# Design review: a nanobody against an archaeal Lrp/AsnC regulator

Target, an archaeal Lrp/AsnC family transcriptional regulator: MVDKKSAEIDRSDIEEAMKSYYQDEPVKALIGLKVDTKYTDEIAKAVSLYENIVDVYLVTGDMDLLLKGYFENFKVLKDFLVKEVPKITGVKETKTMQVVTTFKEDGKVIDI

Starting nanobody: QVQLQESGGGLVQAGESLRLSCAASGGTEYIQTMGWFRQAPGKEREFVASIDRSGSTLYAMDFVKGRFTISRDNSKNTLYLQMNSLKPEDTAVYYCAAGLGARASGEESKYRYWGQGTQVTVSS

This is the structural model for those sequences.
Amino acid sequence: MVDKKSAEIDRSDIEEAMKSYYQDEPVKALIGLKVDTKYTDEIAKAVSLYENIVDVYLVTGDMDLLLKGYFENFKVLKDFLVKEVPKITGVKETKTMQVVTTFKEDGKVIDI
Amino acid sequence: QVQLQESGGGLVQAGESLRLSCAASGGTEYIQTMGWFRQAPGKEREFVASIDRSGSTLYAMDFVKGRFTISRDNSKNTLYLQMNSLKPEDTAVYYCAAGLGARASGEESKYRYWGQGTQVTVSS
């Protein structure tokens, strides 16, 4: 095996390696949307058409809609947020929470 | 990390029934849709049936819907295919597949995880 020689490590090489590592892992995310209220139903219908989105809730509090979604990798999540959501009229703001660990879901204990 | 393990294949006579099972393990919260595909010798792999977590189903063409029933048990992370009135043309390797998408689909590209396949042979 050829020895690795680290005369100099470019920061962009480290960043690329980290992106490649994370981009191959599936991502589970909770996505809050703040919306113009006259478009709430239209937005809920529009986001429900995406196969990545498995749940859509109208919620109280700081956000208006809460989505749960699964994405093949981080790039697909980013593309949803940057490319797809902006096409939907009335979305004012997004807040995204990537799920690190699911302890219980659908009444089933998974990882506690 | 998700792993799929098919079972229940084998040799049967035309007109008989088989039930295929597929057990999912590892990271199963990422599995939203599951499906069955099959590949006969010398042919391309083809869609058989798919089911989402809510139990909504999609079947390939009418000829399988009348004889095959897909189901899943979310509490056991297990997918089933009940195959009735088997014909020699049903002879194939049957593959279990699972994906992240919320809706049942016949498109192979929607399925991230695949089993090794189980052979079903129907003799006349």

The target site combines nonpolar surface at P26, V54 and Y70 with acidic loop residues D24, E51 and E72, beside a helix carrying S48 and L49. The nanobody's CDR1 lies against target K28 and Y70, while CDR3 reaches the acidic loops and the helix. Numbering is sequential along each chain, with no antibody scheme.

All structures and binding outcomes here are computed, and none has been tested experimentally. Each round modifies the reference, the best design so far, and is judged against it.

## The helix edge and the CDR1 patch

Round 1 changes R to F at position 103, in CDR3, and predicted binding is much weaker. The arginine lies against target L49 and hydrogen-bonds to the backbone of S48 and L49. Phenylalanine cannot donate those bonds, which may contribute to the lack of a reliable modelled pose.

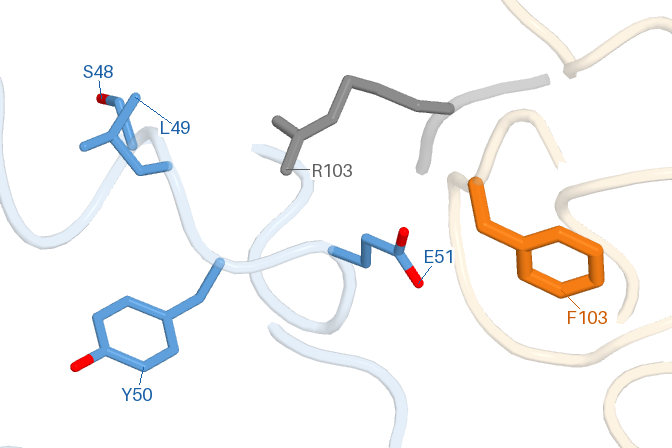
R to F at position 103 near target S48, L49, Y50 and E51, with the old side chain gray, the new one orange and target residues blue. Only one of the repeated predictions is pictured each time, with dashes for its possible hydrogen bonds; only those that persist from model to model count as bonds in the text.

Round 2 combines E to R at position 29 and Y to L at 30, both in CDR1, with R to K at 103. Predicted affinity decreases sharply, and the binder cannot be placed with confidence. The replacements remove a ring resting on target P26, K28 and Y70, put a positive charge near K28 and shorten the side chain at the helix. Any of these could be responsible.

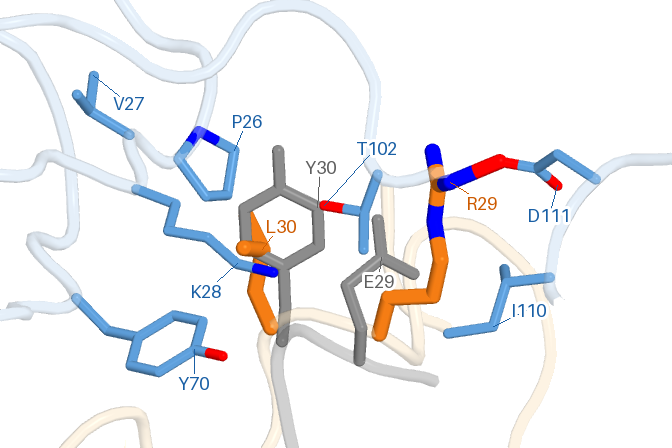
Y to L at position 30 and E to R at 29, with target P26, K28, Y70 and T102.

Round 3 changes Y to W at position 30 and Q to V at 32, also in CDR1. Predicted binding is stronger, and this becomes the reference. The larger indole keeps the tyrosine's contacts and adds target V27, while the valine holds target Y70 but leaves V54. Elsewhere, binder R53 hydrogen-bonds to target Y70, despite approaching the like-charged K68, and framework N77 bonds to target K108. Broader aromatic packing plausibly helps, though neither replacement is isolated.

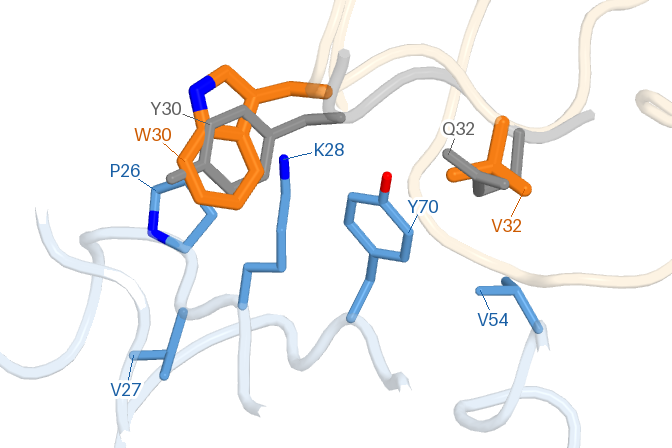
Y to W at position 30 and Q to V at 32, with target P26, V27, K28, V54 and Y70.

In round 4, W to V at position 30 greatly decreases predicted affinity. No dependable pose emerges, probably because valine is too small to cover the target surface from P26 to Y70.

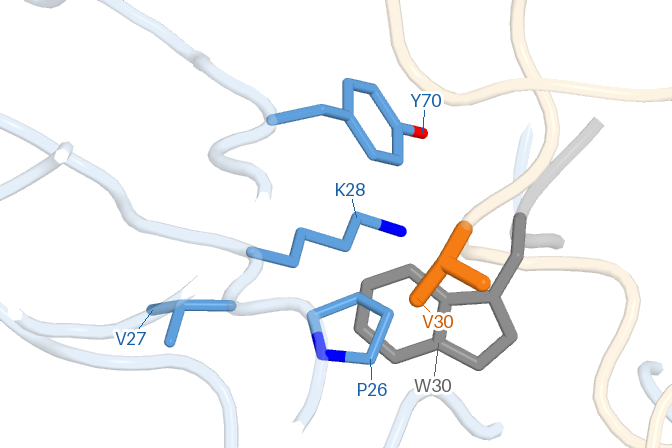
W to V at position 30, with target P26, V27, K28 and Y70.

## CDR3 along the helix and acidic loops

Round 5 applies R to F at position 103 to the current reference, and predicted binding is far weaker. A hydrogen bond to the backbone of target L49 gives way to ring contact with E51. Binder E29 also loses a salt bridge to target K28, and binder L100 and A102 lose their packing on target Y70 and E51 respectively, suggesting a wider shift in fit.

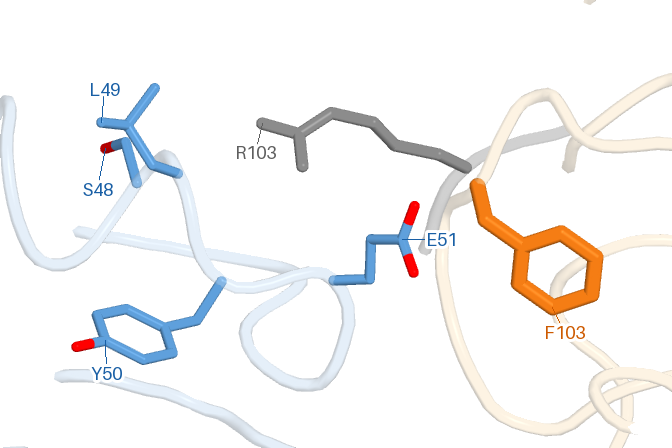
R to F at position 103, with target S48, L49, Y50 and E51.

Round 6 changes R to Y at position 112, late in CDR3. Predicted affinity decreases steeply, leaving the binder's placement uncertain. In the reference, the arginine rests on target P26 and engages D24 and E72 through both salt bridges and backbone hydrogen bonds. Tyrosine offers a flat surface but lacks the charge and multiple donors that seem to suit these loops.

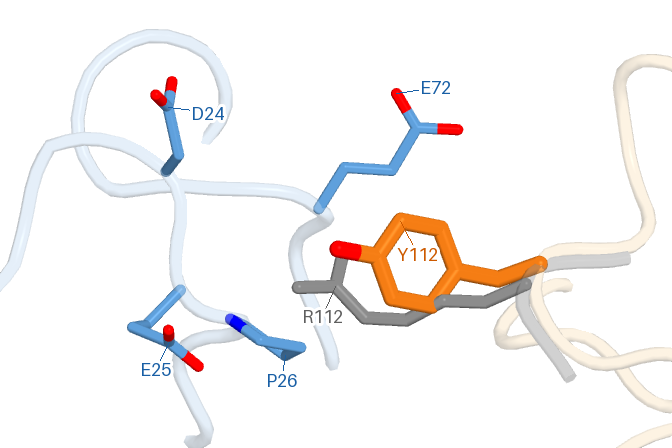
R to Y at position 112, with target D24, E25, P26 and E72.

With R to I at position 112 in round 7, predicted binding is again much weaker, with no trustworthy pose. Isoleucine can make none of arginine's polar side-chain contacts, so nonpolar bulk alone appears insufficient here.

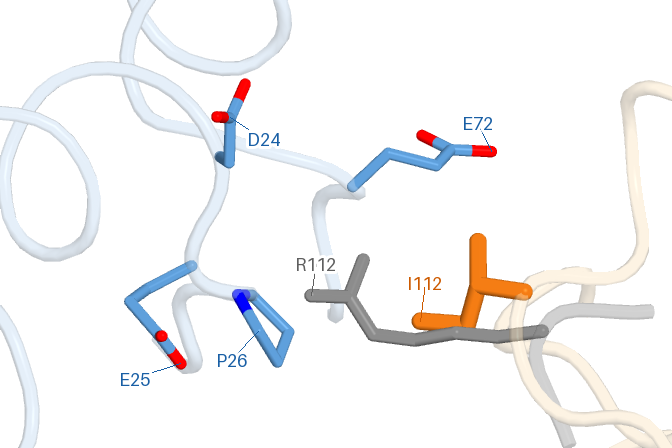
R to I at position 112, with target D24, E25, P26 and E72.

## The K28 region and the helix edge

Round 8 brings together E to D at position 29, R to F at 103 and A to P at 104 in CDR3. Predicted affinity increases, and all three enter the reference. The shorter aspartate keeps the salt bridge to target K28 and a hydrogen bond to T102, adding a backbone bond to Y70 and packing against T102 and I110. The phenylalanine now spreads across target L49, Y50 and E51. Binder V32 gains target V54, while binder L100 leaves target P26.

Position 104 has no persistent target contact before or after. Proline may shape the loop to seat the ring, or aspartate may adjust the overall fit, but this round cannot separate their effects.

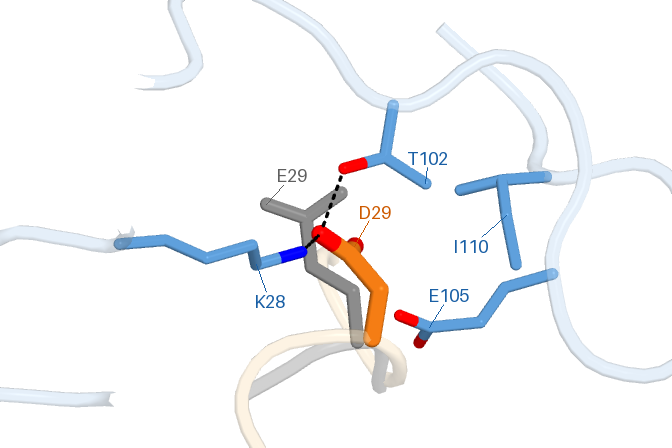
E to D at position 29, with target K28, T102, E105 and I110.

## Charged contacts of CDR2 and CDR3

Round 9 changes R to F at position 53 in CDR2, with R to Y at 112 and Y to F at 113 in CDR3. Predicted binding is far weaker, and the pose is unresolved. In the reference, binder R53 hydrogen-bonds to target Y70 and forms a salt bridge with E105, whereas binder Y113 only grazes target P26. Removing both arginines is a likely cause.

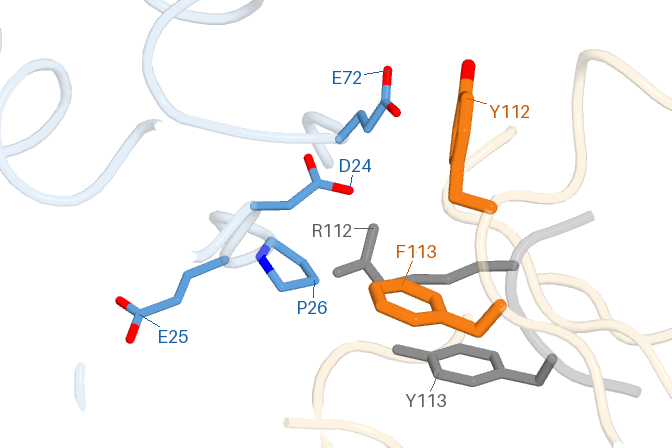
R to Y at position 112 and Y to F at 113, with target D24, P26 and E72.

Round 10 makes one replacement, R to N at position 53, and predicted affinity decreases greatly. The model finds no reliable arrangement. Asparagine is neutral and probably too short to link target Y70 and E105, contacts that seem to outweigh arginine's repulsion from target K68.

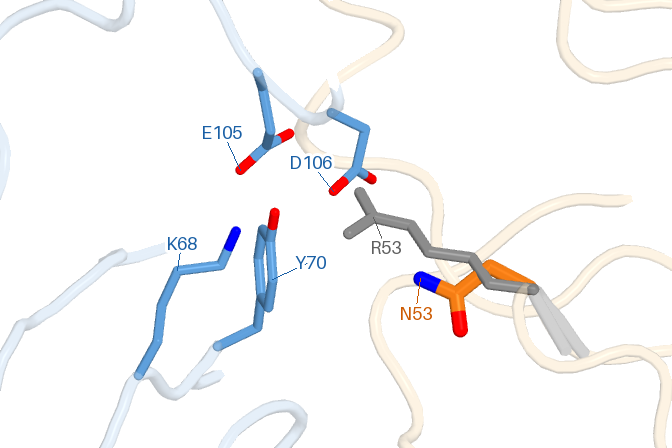
R to N at position 53, laid onto the reference pose, with target K68, Y70 and E105.

Round 11 pairs R to P at position 53 with K to L at 110 in CDR3. Predicted binding is much weaker, with no convincing pose. The replacements remove the salt-bridge partners of target E105 and E51, and proline may also distort CDR2. The lysine's own contribution remains unknown.

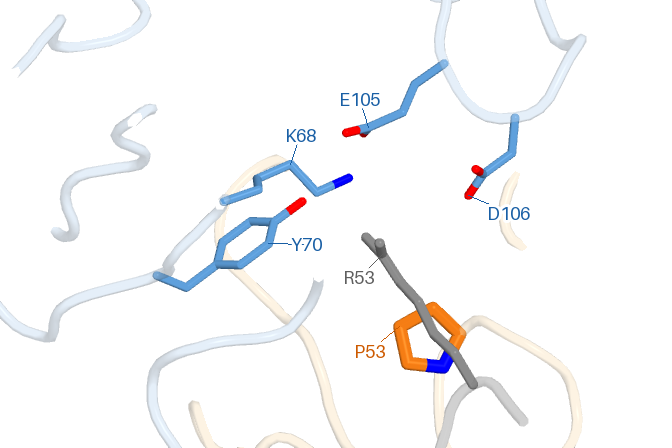
R to P at position 53, with target K68, Y70, E105 and D106.

Round 12 stays within CDR3: L to I at position 100, A to G at 102 and R to P at 112. Predicted affinity decreases sharply, and no pose is well supported. In the reference, the leucine lies against target Y70 and E72, and the alanine pairs backbone to backbone with target E51. Altered branching and flexibility could disturb these contacts, although losing binder R112 may be enough.

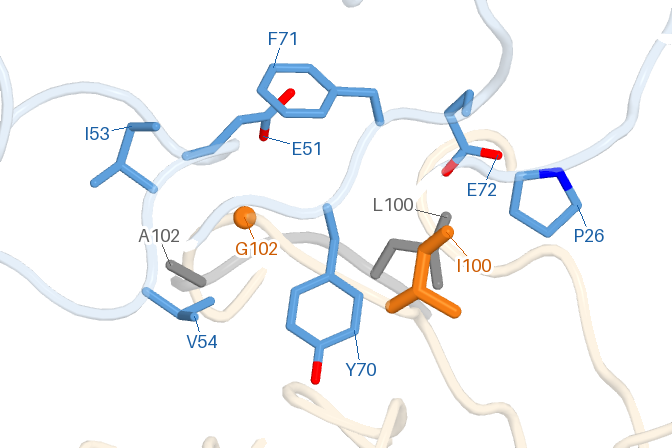
L to I at position 100 and A to G at 102, laid onto the reference pose, with target E51, Y70 and E72.

Round 13 changes W to M at position 30, R to Y at 53 and R to W at 112. Predicted binding is far weaker, and the complex cannot be modelled confidently. Each original residue has already proved costly to replace alone, so lost aromatic packing and lost charge probably both contribute.

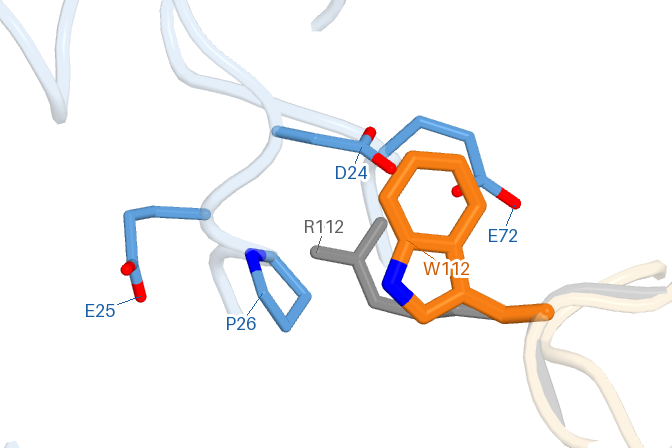
R to W at position 112, laid onto the reference pose, with target D24, P26 and E72.

## Packing around target E51 and P26

Round 14 changes G to H at position 101 in CDR3. Predicted binding is stronger, and the histidine joins the reference. Glycine only brushes target E51, whereas histidine lays a side chain against it, plausibly filling unused space. In the framework, the backbone hydrogen bond to target K108 passes from binder S75 to N74.

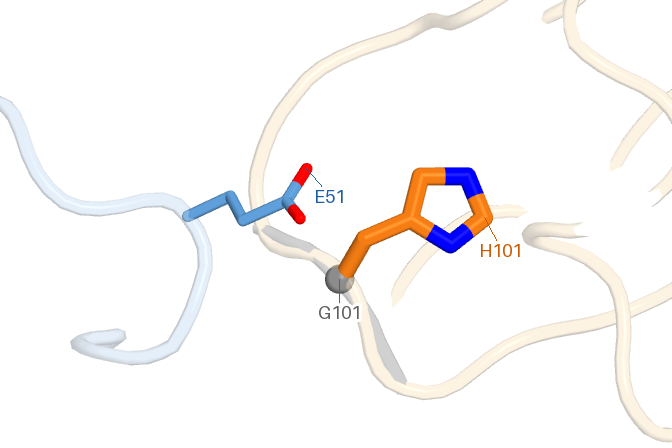
G to H at position 101, with target E51.

In round 15, Y to L at position 113 decreases predicted affinity by a wide margin. Losing a glancing contact with target P26 hardly explains this. However, neighbouring binder R112 loses its hydrogen bonds to the backbone of target D24 and E72, and binder D29 comes close to the like-charged target E105. The tyrosine may therefore act indirectly, holding the arginine in place.

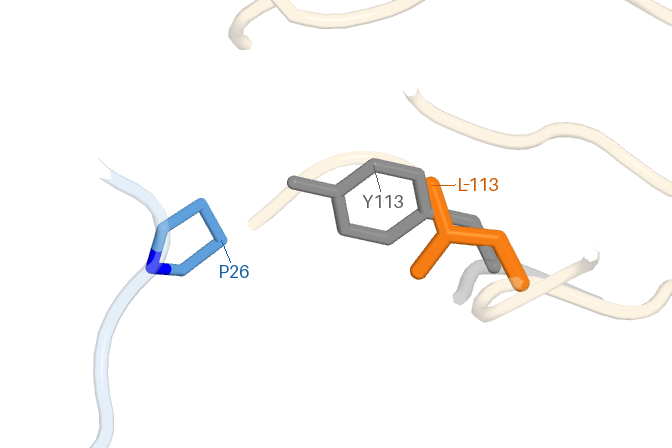
Y to L at position 113, with target P26.

Round 16 changes W to Y at position 30, V to Q at 32 and H to L at 101. Predicted binding is much weaker. The glutamine adds a hydrogen bond to target Y70 and the leucine reaches target N52, but the smaller ring loses target V27. Binder R53 no longer engages target Y70 or E105, and binder D29 approaches that same glutamate. Glutamine may compete with the arginine for target Y70, which would also fit round 3.

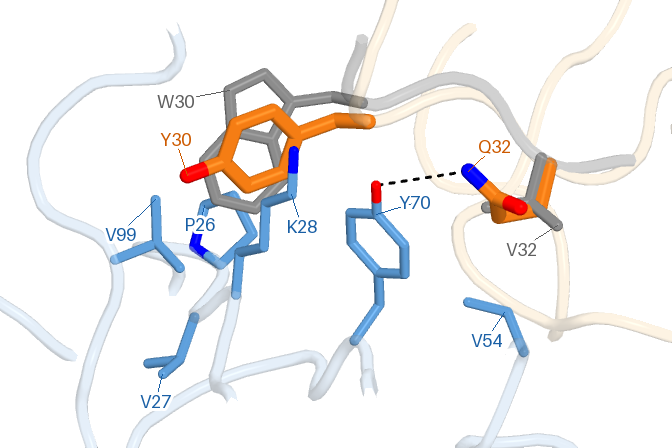
W to Y at position 30 and V to Q at 32, with target P26, V27, K28, V54 and Y70.

## CDR1 beside target K28 and T102

Round 17 changes D to H at position 29, and predicted affinity decreases, though less severely than in the other losses. Histidine retains the backbone bond to target Y70 and the packing against T102 and I110, but loses the K28 salt bridge and T102 hydrogen bond. Binder R53 also loses its bridge to target E105, and binder N77 its bond to target K108. Packing alone apparently cannot stand in for the carboxylate.

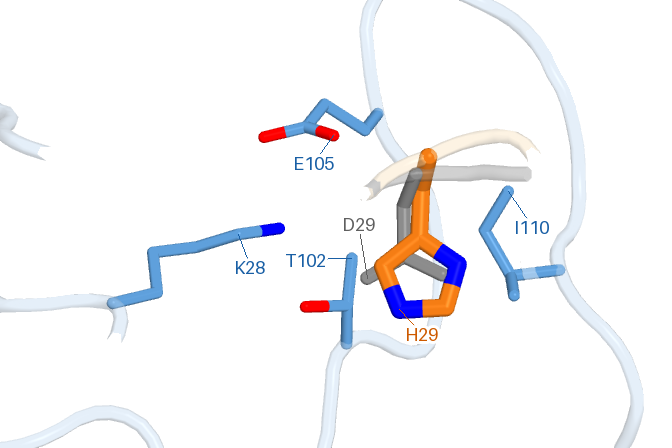
D to H at position 29, with target K28, T102, E105 and I110.

Round 18 combines D to E at position 29, R to M at 53 and R to S at 112. Predicted binding is far weaker. The glutamate keeps only the backbone bond to target Y70, the methionine just skims target D106, and the serine makes no lasting contact. Salt bridges vanish at all three positions, which probably accounts for the decline.

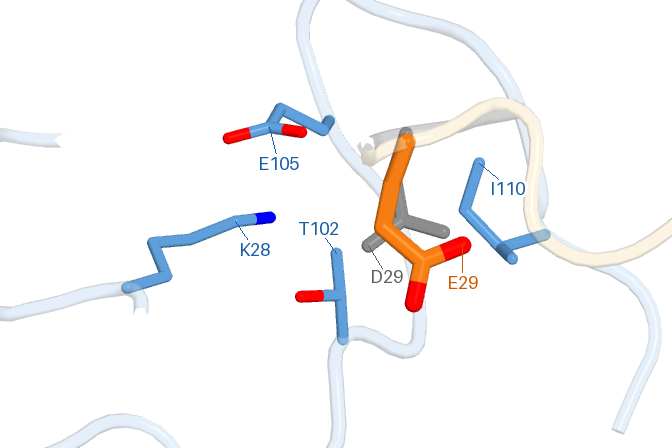
D to E at position 29, with target K28, T102, E105 and I110.

## The whole interface

The best design is the reference from round 14, differing from the start at D29, W30, V32, H101, F103 and P104. Its predicted binding is much stronger than the starting nanobody's, and its interface is modelled with confidence.

Final nanobody: QVQLQESGGGLVQAGESLRLSCAASGGTDWIVTMGWFRQAPGKEREFVASIDRSGSTLYAMDFVKGRFTISRDNSKNTLYLQMNSLKPEDTAVYYCAAGLHAFPSGEESKYRYWGQGTQVTVSS

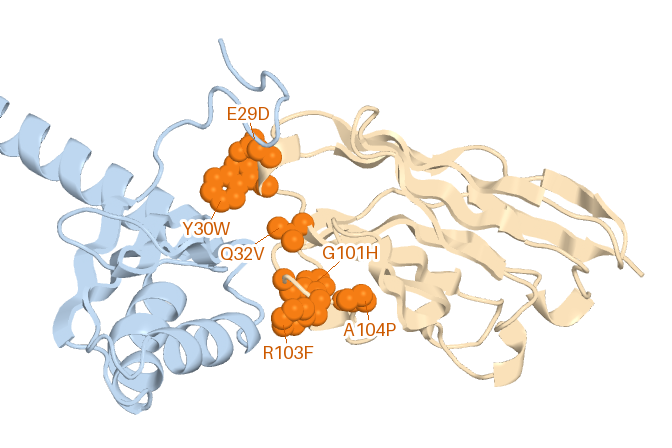
The final complex, with the target pale blue, the binder pale orange and side chains that differ from the start as orange spheres.

The predictions favor a large aromatic at binder position 30, covering target P26, V27, K28 and Y70, surrounded by complementary charges. These are arginine at 112 for the target's D24 and E72 loops, arginine at 53 for target Y70 and E105, and aspartate at 29 for target K28. They also favor histidine over glycine at 101, and tyrosine over leucine at 113 despite its slight direct contact.

Binder V32, F103 and P104 are supported only in combination, so each is best kept with the replacements it arrives with. Binder L100, A102 and K110 contact the target but are never varied alone. The predictions argue against neutral replacements for R53 or R112, a small side chain at 30, removing the acid at 29, and introducing F103 by itself.